The target is a bacterial glycosyl transferase of family 1.

Target sequence: MTRINNDSSDVCLAGHPFAPIGMGEHVRATFRSLRAVYTPPRLHDIYKLVQPNEAEVAEFSGAMIEEPAPINVFHINGNEVDQVWTHISHSRPWTGYNIVYPLWELPRYPKEWAVELDRFDEIWAASRFVMEGLQEVCTKPVVHMPLATEIKLDSFMSRRFFGLPEADYVFLFFYDLRSYSARKNPQGVLEAFKKLVEKRPYTKTHLVIKVNGVDTNPQAFEDLKLQVHELHGRVTLIDRMMSSNEVKNLLRCSDCFVSLHRSEGYGFGIAEAMVLGKPVIATAYSGNMDFMTEDTSLAVGYHLVPVLEGEYPHHEGQRWADPDYEQATSYMVKLVDDPAMGRAIGKKARLHMQSYFDYRSTGLRYRDRLNEIRAALRSQ

Starting minibinder sequence: MSEEKKELKKLMKELYKLGIYPDPKDPEYKRFLRDLAEMLGGESIEEVIKKLKSQVKKYKKKS

The predicted pose of the binder on its target:
Amino acid sequence: MTRINNDSSDVCLAGHPFAPIGMGEHVRATFRSLRAVYTPPRLHDIYKLVQPNEAEVAEFSGAMIEEPAPINVFHINGNEVDQVWTHISHSRPWTGYNIVYPLWELPRYPKEWAVELDRFDEIWAASRFVMEGLQEVCTKPVVHMPLATEIKLDSFMSRRFFGLPEADYVFLFFYDLRSYSARKNPQGVLEAFKKLVEKRPYTKTHLVIKVNGVDTNPQAFEDLKLQVHELHGRVTLIDRMMSSNEVKNLLRCSDCFVSLHRSEGYGFGIAEAMVLGKPVIATAYSGNMDFMTEDTSLAVGYHLVPVLEGEYPHHEGQRWADPDYEQATSYMVKLVDDPAMGRAIGKKARLHMQSYFDYRSTGLRYRDRLNEIRAALRSQ
Amino acid sequence: MSEEKKELKKLMKELYKLGIYPDPKDPEYKRFLRDLAEMLGGESIEEVIKKLKSQVKKYKKKS
């Protein structure tokens, strides 16, 4: 069954293409990657909960379908599978070659979720960290399929727009109060920065913390405000909603991106900072290690510690990183003492991302795997 | 100075008045101009003007 009678693609990406979250970017990046190699897929917005803006309509509306394709890539996690399958199967069966493309942040994928992945023919993992966690508990083939990251700024904003000091060395960190804060480790970032200020009290340094989801945990935000107060105006908290272009301009305005995370499934913020040519101080653990290398980042050592109850779901028997905060501070000191060294690392990081994690390179990897699948299906 | 260059300067001044672009007196102004030029990546001056007009229109409604 053709959808609009100009169906030139046997591949559908099903997910949440208009959601302003990591899994939304996940499906959009895959779409753009396949388009970059002249094999644009179709898109299925599973629940249609978020309306596309004008730019998203212009980019994606011509690709939208309601019908399954011969090959379908589901940009979802195992906890969604049963509900999604029930929803999409109401009107017609999805009987093609079905791929699931999940993300997860702990070393082992949840066993209960892994059982749900048995509905699919194949599993794609955006990082080796996620791939290894899936392989431990899943029976289906798990294929490493990294995501692309590219940034094109639609318009330009300066530090003045964000209220940031023009002359300071600016560190930037993101986290989201709708999620489990322990994973992003905001307290570790604050302590490392506090030690920097103690070691370099006369150097103009600044920390920007972009905090999302304040409305879901206002008390945690008030606690954060009290903590940063003792740093005497060296910290800016940004809690307002920002467009994608504004967030990318905030990254561009910074001198260094910091992520002292205990784990990451992929590390979208780290990848974006590297694409923008920013030096990154980040924990040398988990999904971000797919693209962080010795020459392209300031990798912070760690040791593994148990994940405690309340720190993340499915925590039992699992460990994650506790970063070396003294090393993080040491990197901050090196950057403020020699900003040119940081810019050189950032330039290498940008070149690395442009060479290996751009839409075209990633699209070729998708196309190669999809062609293997097509050949196998024809031989049946 | 070309008509296009005059229009560009007018739009940059407007964005400065809106608090979006930096003060030309700031020590980082040259870095901002370099970043702006890199962002535009070989686009024509007409394409740049179009983008700046759109940005001015967007943020004038907020002020």
């Amino acid at each position: 069954m053709t959808r609009i009678n100009n169906d030139s693609s046997d591949v559908c990406l099903a997910g949440h293409p208009f959601a302003p979250i990591g899994m939304g970017e996940h499906v959009r990046a895959t779409f753009r990657s396949l388009r970059a190699v002249y094999t644009p897929p179709r898109l299925h917005d599973i629940y249609k909960l978020v309306q596309p803006n004008e730019a998203e309509v212009a980019e994606f509306s011509g690709a939208m379908i309601e019908e399954p394709a011969p090959i379908n890539v589901f940009h979802i996690n195992g906890n969604e599978v049963d509900q999604v399958w029930t929803h999409i199967s109401h009107s017609r069966p999805w009987t093609g070659y079905n791929i699931v493309y999940p993300l997860w942040e702990l070393p082992r994928y949840p066993k209960e979720w892994a059982v749900e992945l048995d509905r699919f023919d194949e599993i794609w993992a955006a990082s080796r960290f996620v791939m290894e966690g899936l392989q431990e508990v899943c029976t289906k083939p798990v294929v490493h399929m990294p995501l692309a990251t590219e940034i094109k700024l639609d318009s330009f904003m300066s530090r003045r727009f964000f209220g940031l000091p023009e002359a300071d060395y600016v560190f930037l960190f993101f986290y989201d109060l709708r999620s489990y804060s322990a994973r992003k480790n905001p307290q570790g970032v604050l302590e490392a920065f506090k030690k920097l200020v103690e070691k370099r009290p006369y150097t103009k340094t600044h920390l920007v913390i972009k905090v999302n989801g304040v409305d879901t945990n206002p008390q945690a935000f008030e606690d954060l405000k009290l903590q940063v107060h003792e740093l005497h105006g060296r910290v800016t908290l940004i809690d307002r909603m920002m467009s994608s272009n504004e967030v990318k301009n905030l990254l561009r305005c910074s001198d260094c991106f910091v992520s002292l995370h205990r784990s990451e499934g992929y590390g979208f913020g780290i990848a974006e900072a590297m694409v923008l040519g920013k030096p990154v101080i980040a924990t040398a653990y988990s999904g971000n290690m797919d693209f962080m290398t010795e020459d392209t980042s300031l990798a912070v050592g760690y040791h593994l510690v148990p994940v405690l109850e309340g720190e993340y779901p499915h925590h039992e028997g699992q460990r994650w990183a506790d970063p070396d905060y003294e090393q993080a501070t040491s990197y901050m000191v090196k950057l403020v003492d020699d900003p040119a060294m940081g810019r050189a690392i950032g330039k290498k990081a940008r070149l690395h991302m442009q060479s290996y994690f751009d839409y075209r390179s990633t699209g070729l990897r998708y196309r190669d795997r999809l062609n293997e699948i097509r050949a196998a299906l024809r031989s049946q | 100075m070309s008509e296009e260059k005059k229009e560009l300067k007018k739009l940059m001044k407007e964005l400065y008045k809106l608090g979006i672009y930096p003060d030309p007196k700031d020590p980082e102004y040259k870095r901002f101009l370099r970043d702006l030029a890199e962002m535009l990546g070989g686009e024509s001056i007409e394409e740049v003007i179009k983008k700046l007009k759109s940005q001015v229109k967007k943020y004038k409604k907020k002020s």

All structures here are modeled, and every effect on binding is a prediction drawn from them, not a measurement.

## Mutant 1: E28K

With E28K in place, the binder is predicted to underperform its parent, the starting design. Binder E28, in helix 2, lies against target E166, so a lysine might seem the better partner. The mutant cannot be placed reliably on the target, however, which leaves the loss unexplained. The parent is kept.

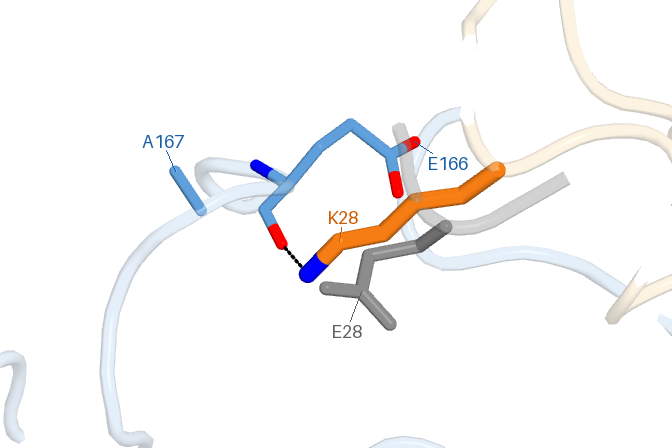
E28K beside target E166 and A167, with the old side chain gray, the new one orange and target residues blue. Dashes in these pictures mark polar contacts in a single prediction; a bond that most other predictions lack is treated as absent in the text.

## Mutant 2: K51R and Q55H

Taken together, K51R and Q55H are predicted to disfavor binding. In binder helix 3, K51 sits near the like-charged target K152, while Q55 touches target S155 and hydrogen-bonds to the backbone of F156. Arginine keeps the positive charge, and histidine may not reproduce the hydrogen bond. The mutant's binding mode is uncertain, and neither replacement is retained.

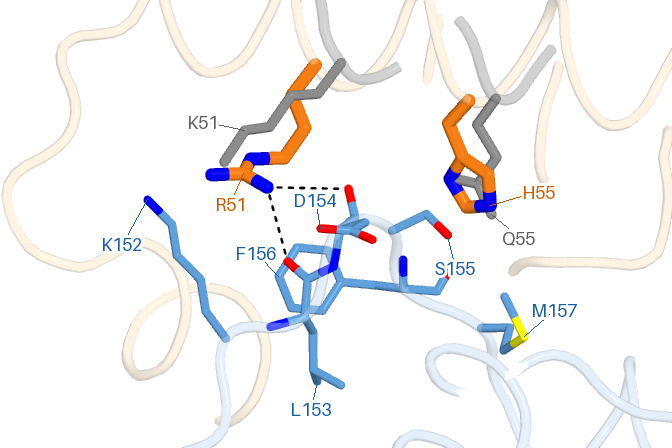
K51R and Q55H alongside target residues K152 to M157.

## Mutant 3: F32Q and D35V

With F32Q and D35V, predicted binding weakens sharply. In the parent's helix 2, F32 rests against target F156 and S158, and D35 forms a salt bridge with target R252. The pair removes both an aromatic ring and a negative charge, and either loss could matter. No dependable complex emerges, and the parent stands.

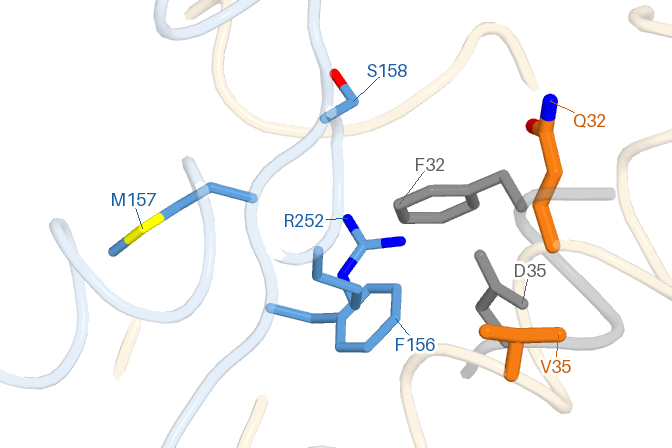
F32Q and D35V overlaid on the parent's pose, with target F156, M157, S158 and R252.

## Mutant 4: D35N and Y59F

Put simply, D35N and Y59F are expected to make the binder hold the target much less tightly. Asparagine lacks the charge that pairs binder D35 with target R252. In helix 3, phenylalanine keeps the ring that meets target M157 and F161 but lacks the hydroxyl that bonds to E246. Lost polar contacts are a plausible cause, although the mutant's placement is too uncertain to check. Both replacements are dropped.

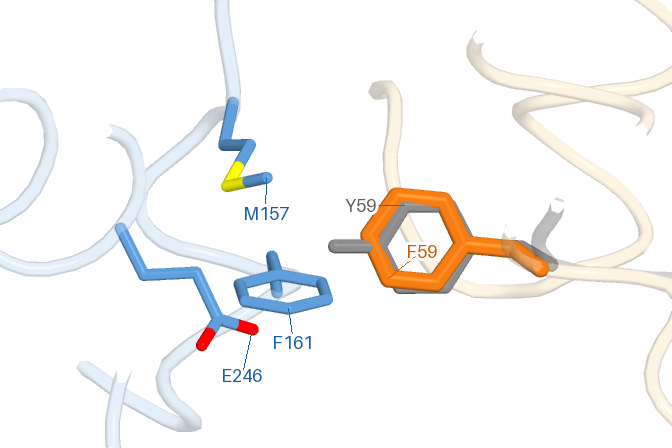
Y59F with target M157, F161 and E246.

## Mutant 5: Q55F

With Q55F in place, the binder is predicted to fall far short of the parent. Phenylalanine cannot make the hydrogen bond from binder Q55 to the backbone of target F156, and its ring may crowd target S155. Both explanations are inferences, since the model settles on no clear arrangement. Q55 stays.

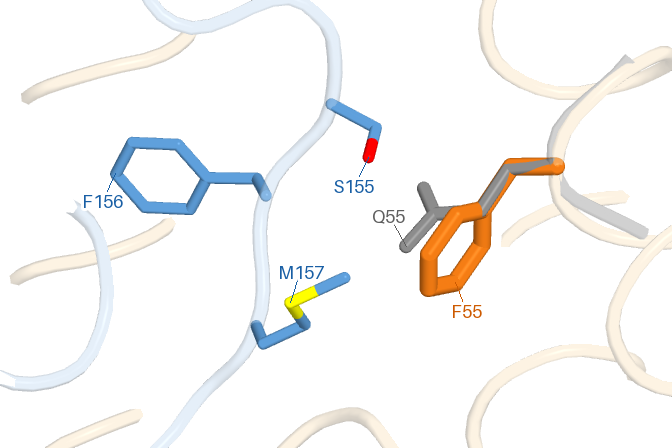
Q55F overlaid on the parent's pose, with target S155, F156 and M157.

## Mutant 6: I20N and E38Q

As a pair, I20N and E38Q are computed to disfavor binding strongly. Binder loop residue I20 contacts target M157 and F161, a nonpolar patch probably ill suited to asparagine. In helix 2, E38Q removes the charge behind a salt bridge to target R350. The two effects cannot be separated, the bound structure is unresolved, and the parent is kept.

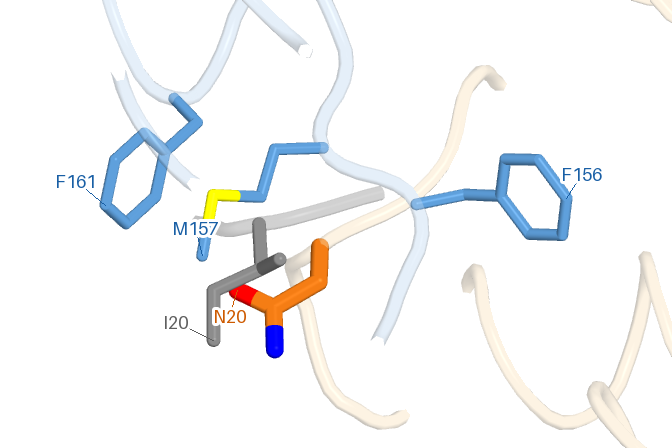
I20N with target F156, M157 and F161.

## Mutant 7: E38H and M39F

With E38H and M39F, modeled binding weakens greatly. The binder again loses the acid that pairs with target R350. Next to it in helix 2, the flexible M39 gives way to a rigid ring that may fit poorly against target L153 and F156. No trustworthy structure shows which matters more, and neither is carried forward.

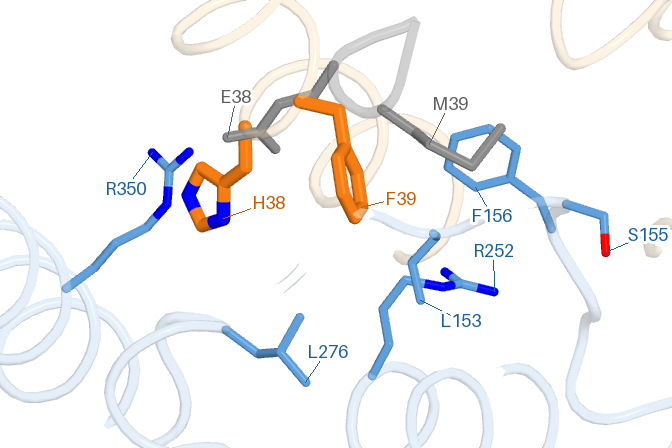
E38H and M39F with target residues including L153, F156, L276 and R350.

## Mutant 8: M39P

In short, M39P is predicted to loosen the binder's hold. Proline lacks the reach of methionine toward target L153 and F156, and it has no backbone NH to support helix 2. Lost contact or a distorted helix could be responsible, but the mutant has no well-defined position on the target. The parent is unchanged.

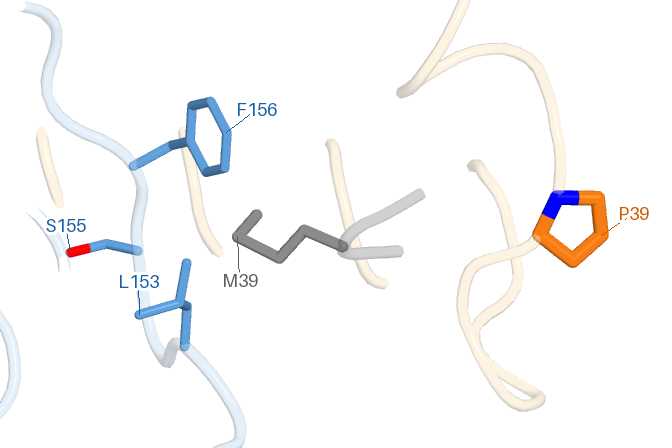
M39P overlaid on the parent's pose, with target L153, S155 and F156.

## Mutant 9: E28R and R31L

With E28R and R31L in place, the binder is expected to underperform the parent by a wide margin. In principle, these helix 2 replacements offer target E166 an opposite charge and remove a like charge near target R159. The modeled complex is unreliable, however, and the parent's contacts do not explain the result. It echoes E28K, though R31L may also contribute. Both are discarded.

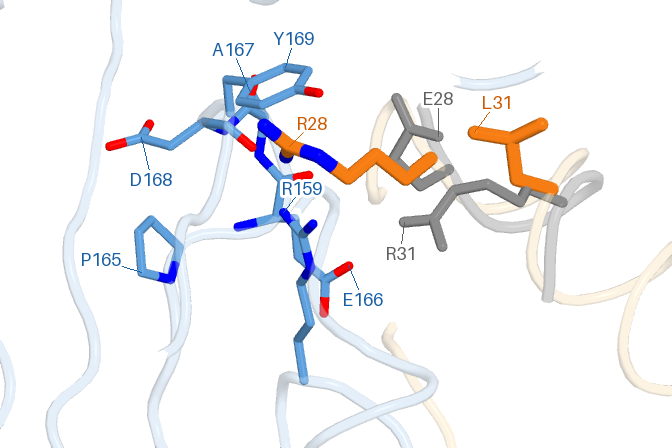
E28R and R31L overlaid on the parent's pose, with target R159 and P165 to Y169.

## Mutant 10: L36M

Taken on its own, L36M is predicted to favor binding strongly. This helix 2 position contacts target F156 before and after the replacement, and the gains appear nearby: binder E28 now touches target S158, F32 reaches target M157, and D35 lies against its salt-bridge partner R252. The unbranched, flexible methionine may adapt to F156 in a way that lets the helix seat more closely. This mutant becomes the parent.

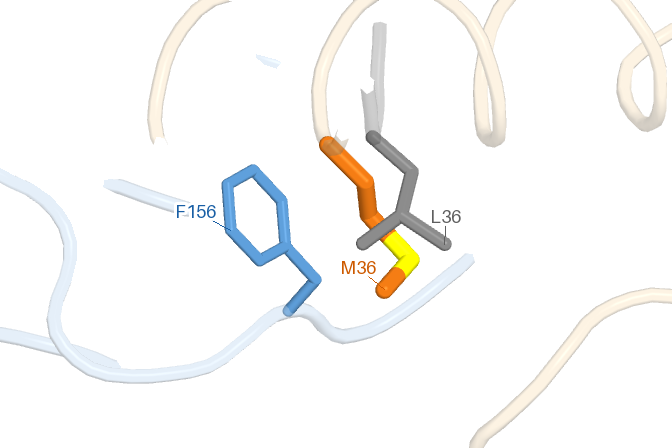
L36M with target F156.

## Mutant 11: P22V

With P22V, predicted binding drops far below that of the new parent. Binder P22 sits in the loop after helix 1 and rests on target S158. Proline restricts the backbone, so valine may loosen a loop whose preceding residues hydrogen-bond to the target. The mutant's orientation is too doubtful to confirm this, and P22 is retained.

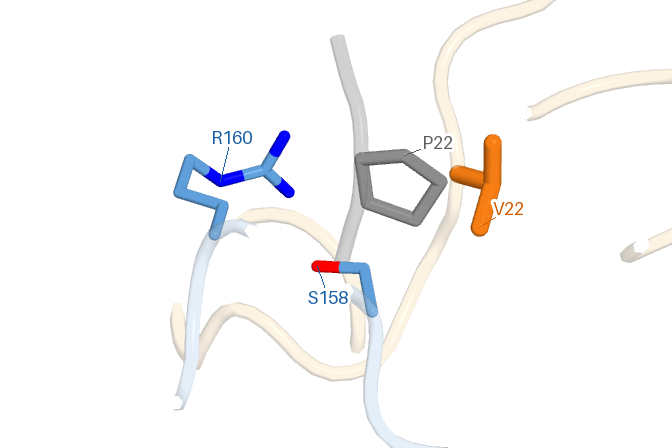
P22V with target S158 and R160.

## Mutant 12: I20A

Put simply, I20A is expected to make the binder stick less tightly. Alanine preserves this loop position's backbone hydrogen bonds to target S158 but no longer reaches target M157. Binder Y59 also loses its bond to target E246. New contacts from binder Y21 to target F156 and from binder M39 to target L276 apparently do not compensate, suggesting that the isoleucine side chain matters in its own right. The parent is kept.

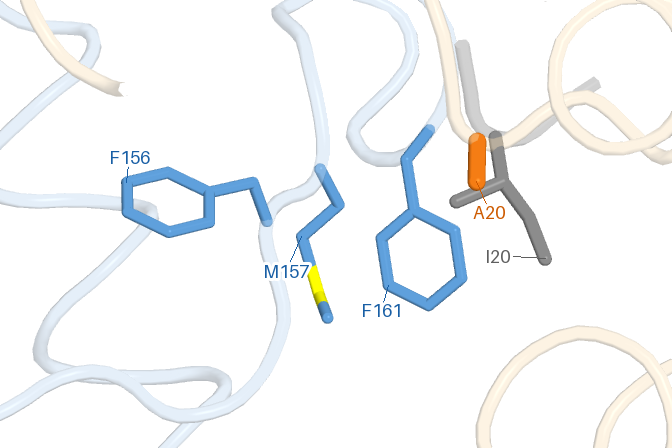
I20A with target F156, M157 and F161.

## Mutant 13: M39L and L40W

With M39L and L40W in place, the binder is predicted to outbind the parent. Binder L39 keeps the contacts with target L153 and F156 and adds L276. In the following loop, where L40 touched only target F156, tryptophan also covers S155 and hydrogen-bonds to the backbone of L153. An indole, with its broad face and NH donor, plausibly suits a target loop offering both nonpolar surface and accessible backbone.

Elsewhere, binder Y21 gains contact with target F156, while Y59 loses its bond to target E246. Neither replacement can be credited alone, and both join L36M in the new parent.

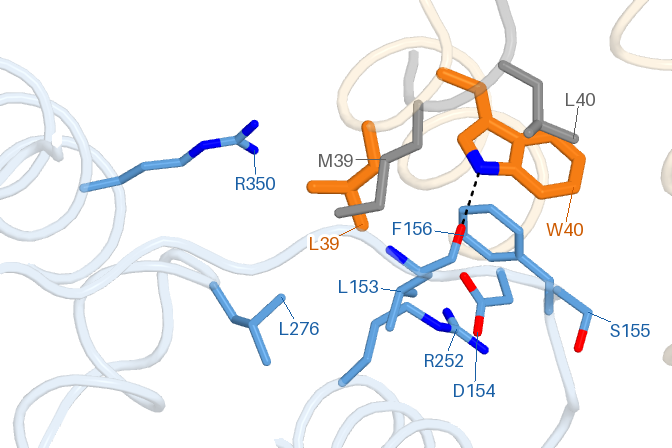
M39L and L40W with target residues including L153, S155, F156 and L276.

## Mutant 14: D26N

Taken on its own, D26N appears binding-neutral in the model. Binder loop residue D26 lies against the like-charged target E166, and asparagine keeps that contact while exchanging the repulsion for a hydrogen bond. Binder L39 meanwhile loses touch with target L276. These changes may cancel, or each may simply matter little. The parent keeps D26.

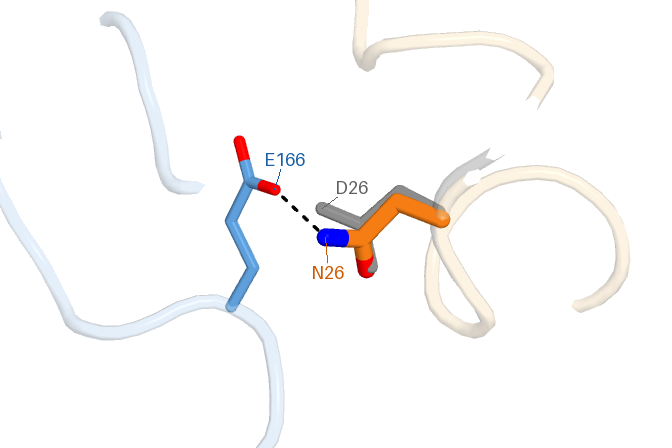
D26N with target E166.

## Mutant 15: I20F and M36L

With I20F and M36L, computed binding weakens sharply. Binder F20 keeps the contacts with target M157 and S158 and adds F161, and L36 still meets target F156. However, binder F32 loses target M157, Y59 loses target F161, and R34 comes near the like-charged target R343.

M36L reverses the favorable replacement of mutant 10, making it a likely contributor. The larger F20 may also displace Y59 from F161, but it is not tested alone. Neither replacement is kept.

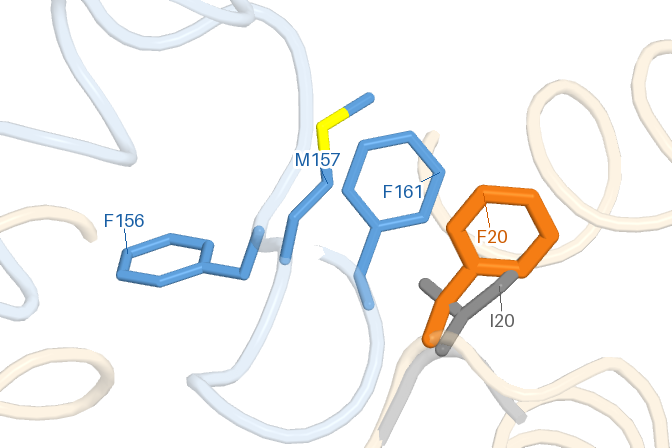
I20F with target F156, M157 and F161.

## Mutant 16: Y21F

In short, Y21F is predicted to leave the binder sticking about as tightly as before. This binder loop residue contacts target F156 and hydrogen-bonds through its backbone to target R160. Phenylalanine does both, suggesting that the hydroxyl is dispensable. The contact between binder L39 and target L276 again disappears without an evident cost. The parent stands.

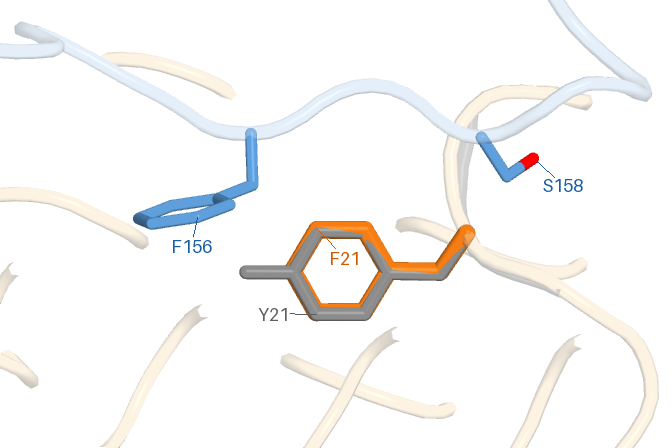
Y21F with target F156 and S158.

## Resulting design and target preferences

The best design is mutant 13, which carries L36M, M39L and L40W. Its interface is modeled with confidence, and it is predicted to bind far better than the starting design.

Final sequence: MSEEKKELKKLMKELYKLGIYPDPKDPEYKRFLRDMAELWGGESIEEVIKKLKSQVKKYKKKS

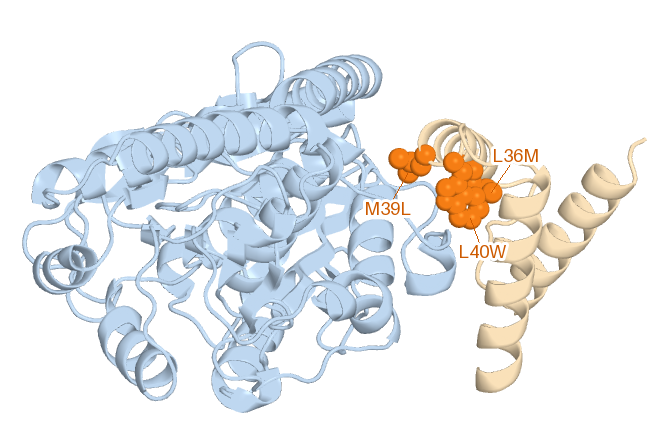
The final complex, with the target pale blue, the binder pale orange and the side chains from L36M, M39L and L40W as orange spheres.

The predictions favor a binder that covers the target segment from L153 to F161, above all F156. Binder Y21, F32, M36, L39 and W40 surround that residue with aromatic and aliphatic side chains. Methionine is preferred to leucine at 36, L39 and W40 are favored as a pair, and either tyrosine or phenylalanine serves at 21.

Binder Y16, G19, I20 and Y21 use their backbones to hydrogen-bond to target S158, R160 and F161. In this region, the models prefer isoleucine to alanine at 20 and proline to valine at 22. Among polar side chains, they favor glutamine at 55, bonded to the target backbone. The acids at binder 35 and 38, facing target R252 and R350, also seem worth keeping, although each is replaced only in double mutants. Binder Y59 supplies a ring against target M157 and F161, while its hydrogen bond to E246 appears expendable.

The predictions argue against proline at binder position 39, phenylalanine at 55 and probably a positive charge at 28, and they show no gain from relieving the like charge at 26. Overall, they favor close nonpolar coverage of target F156, with the surrounding backbone hydrogen bonds and salt bridges left intact.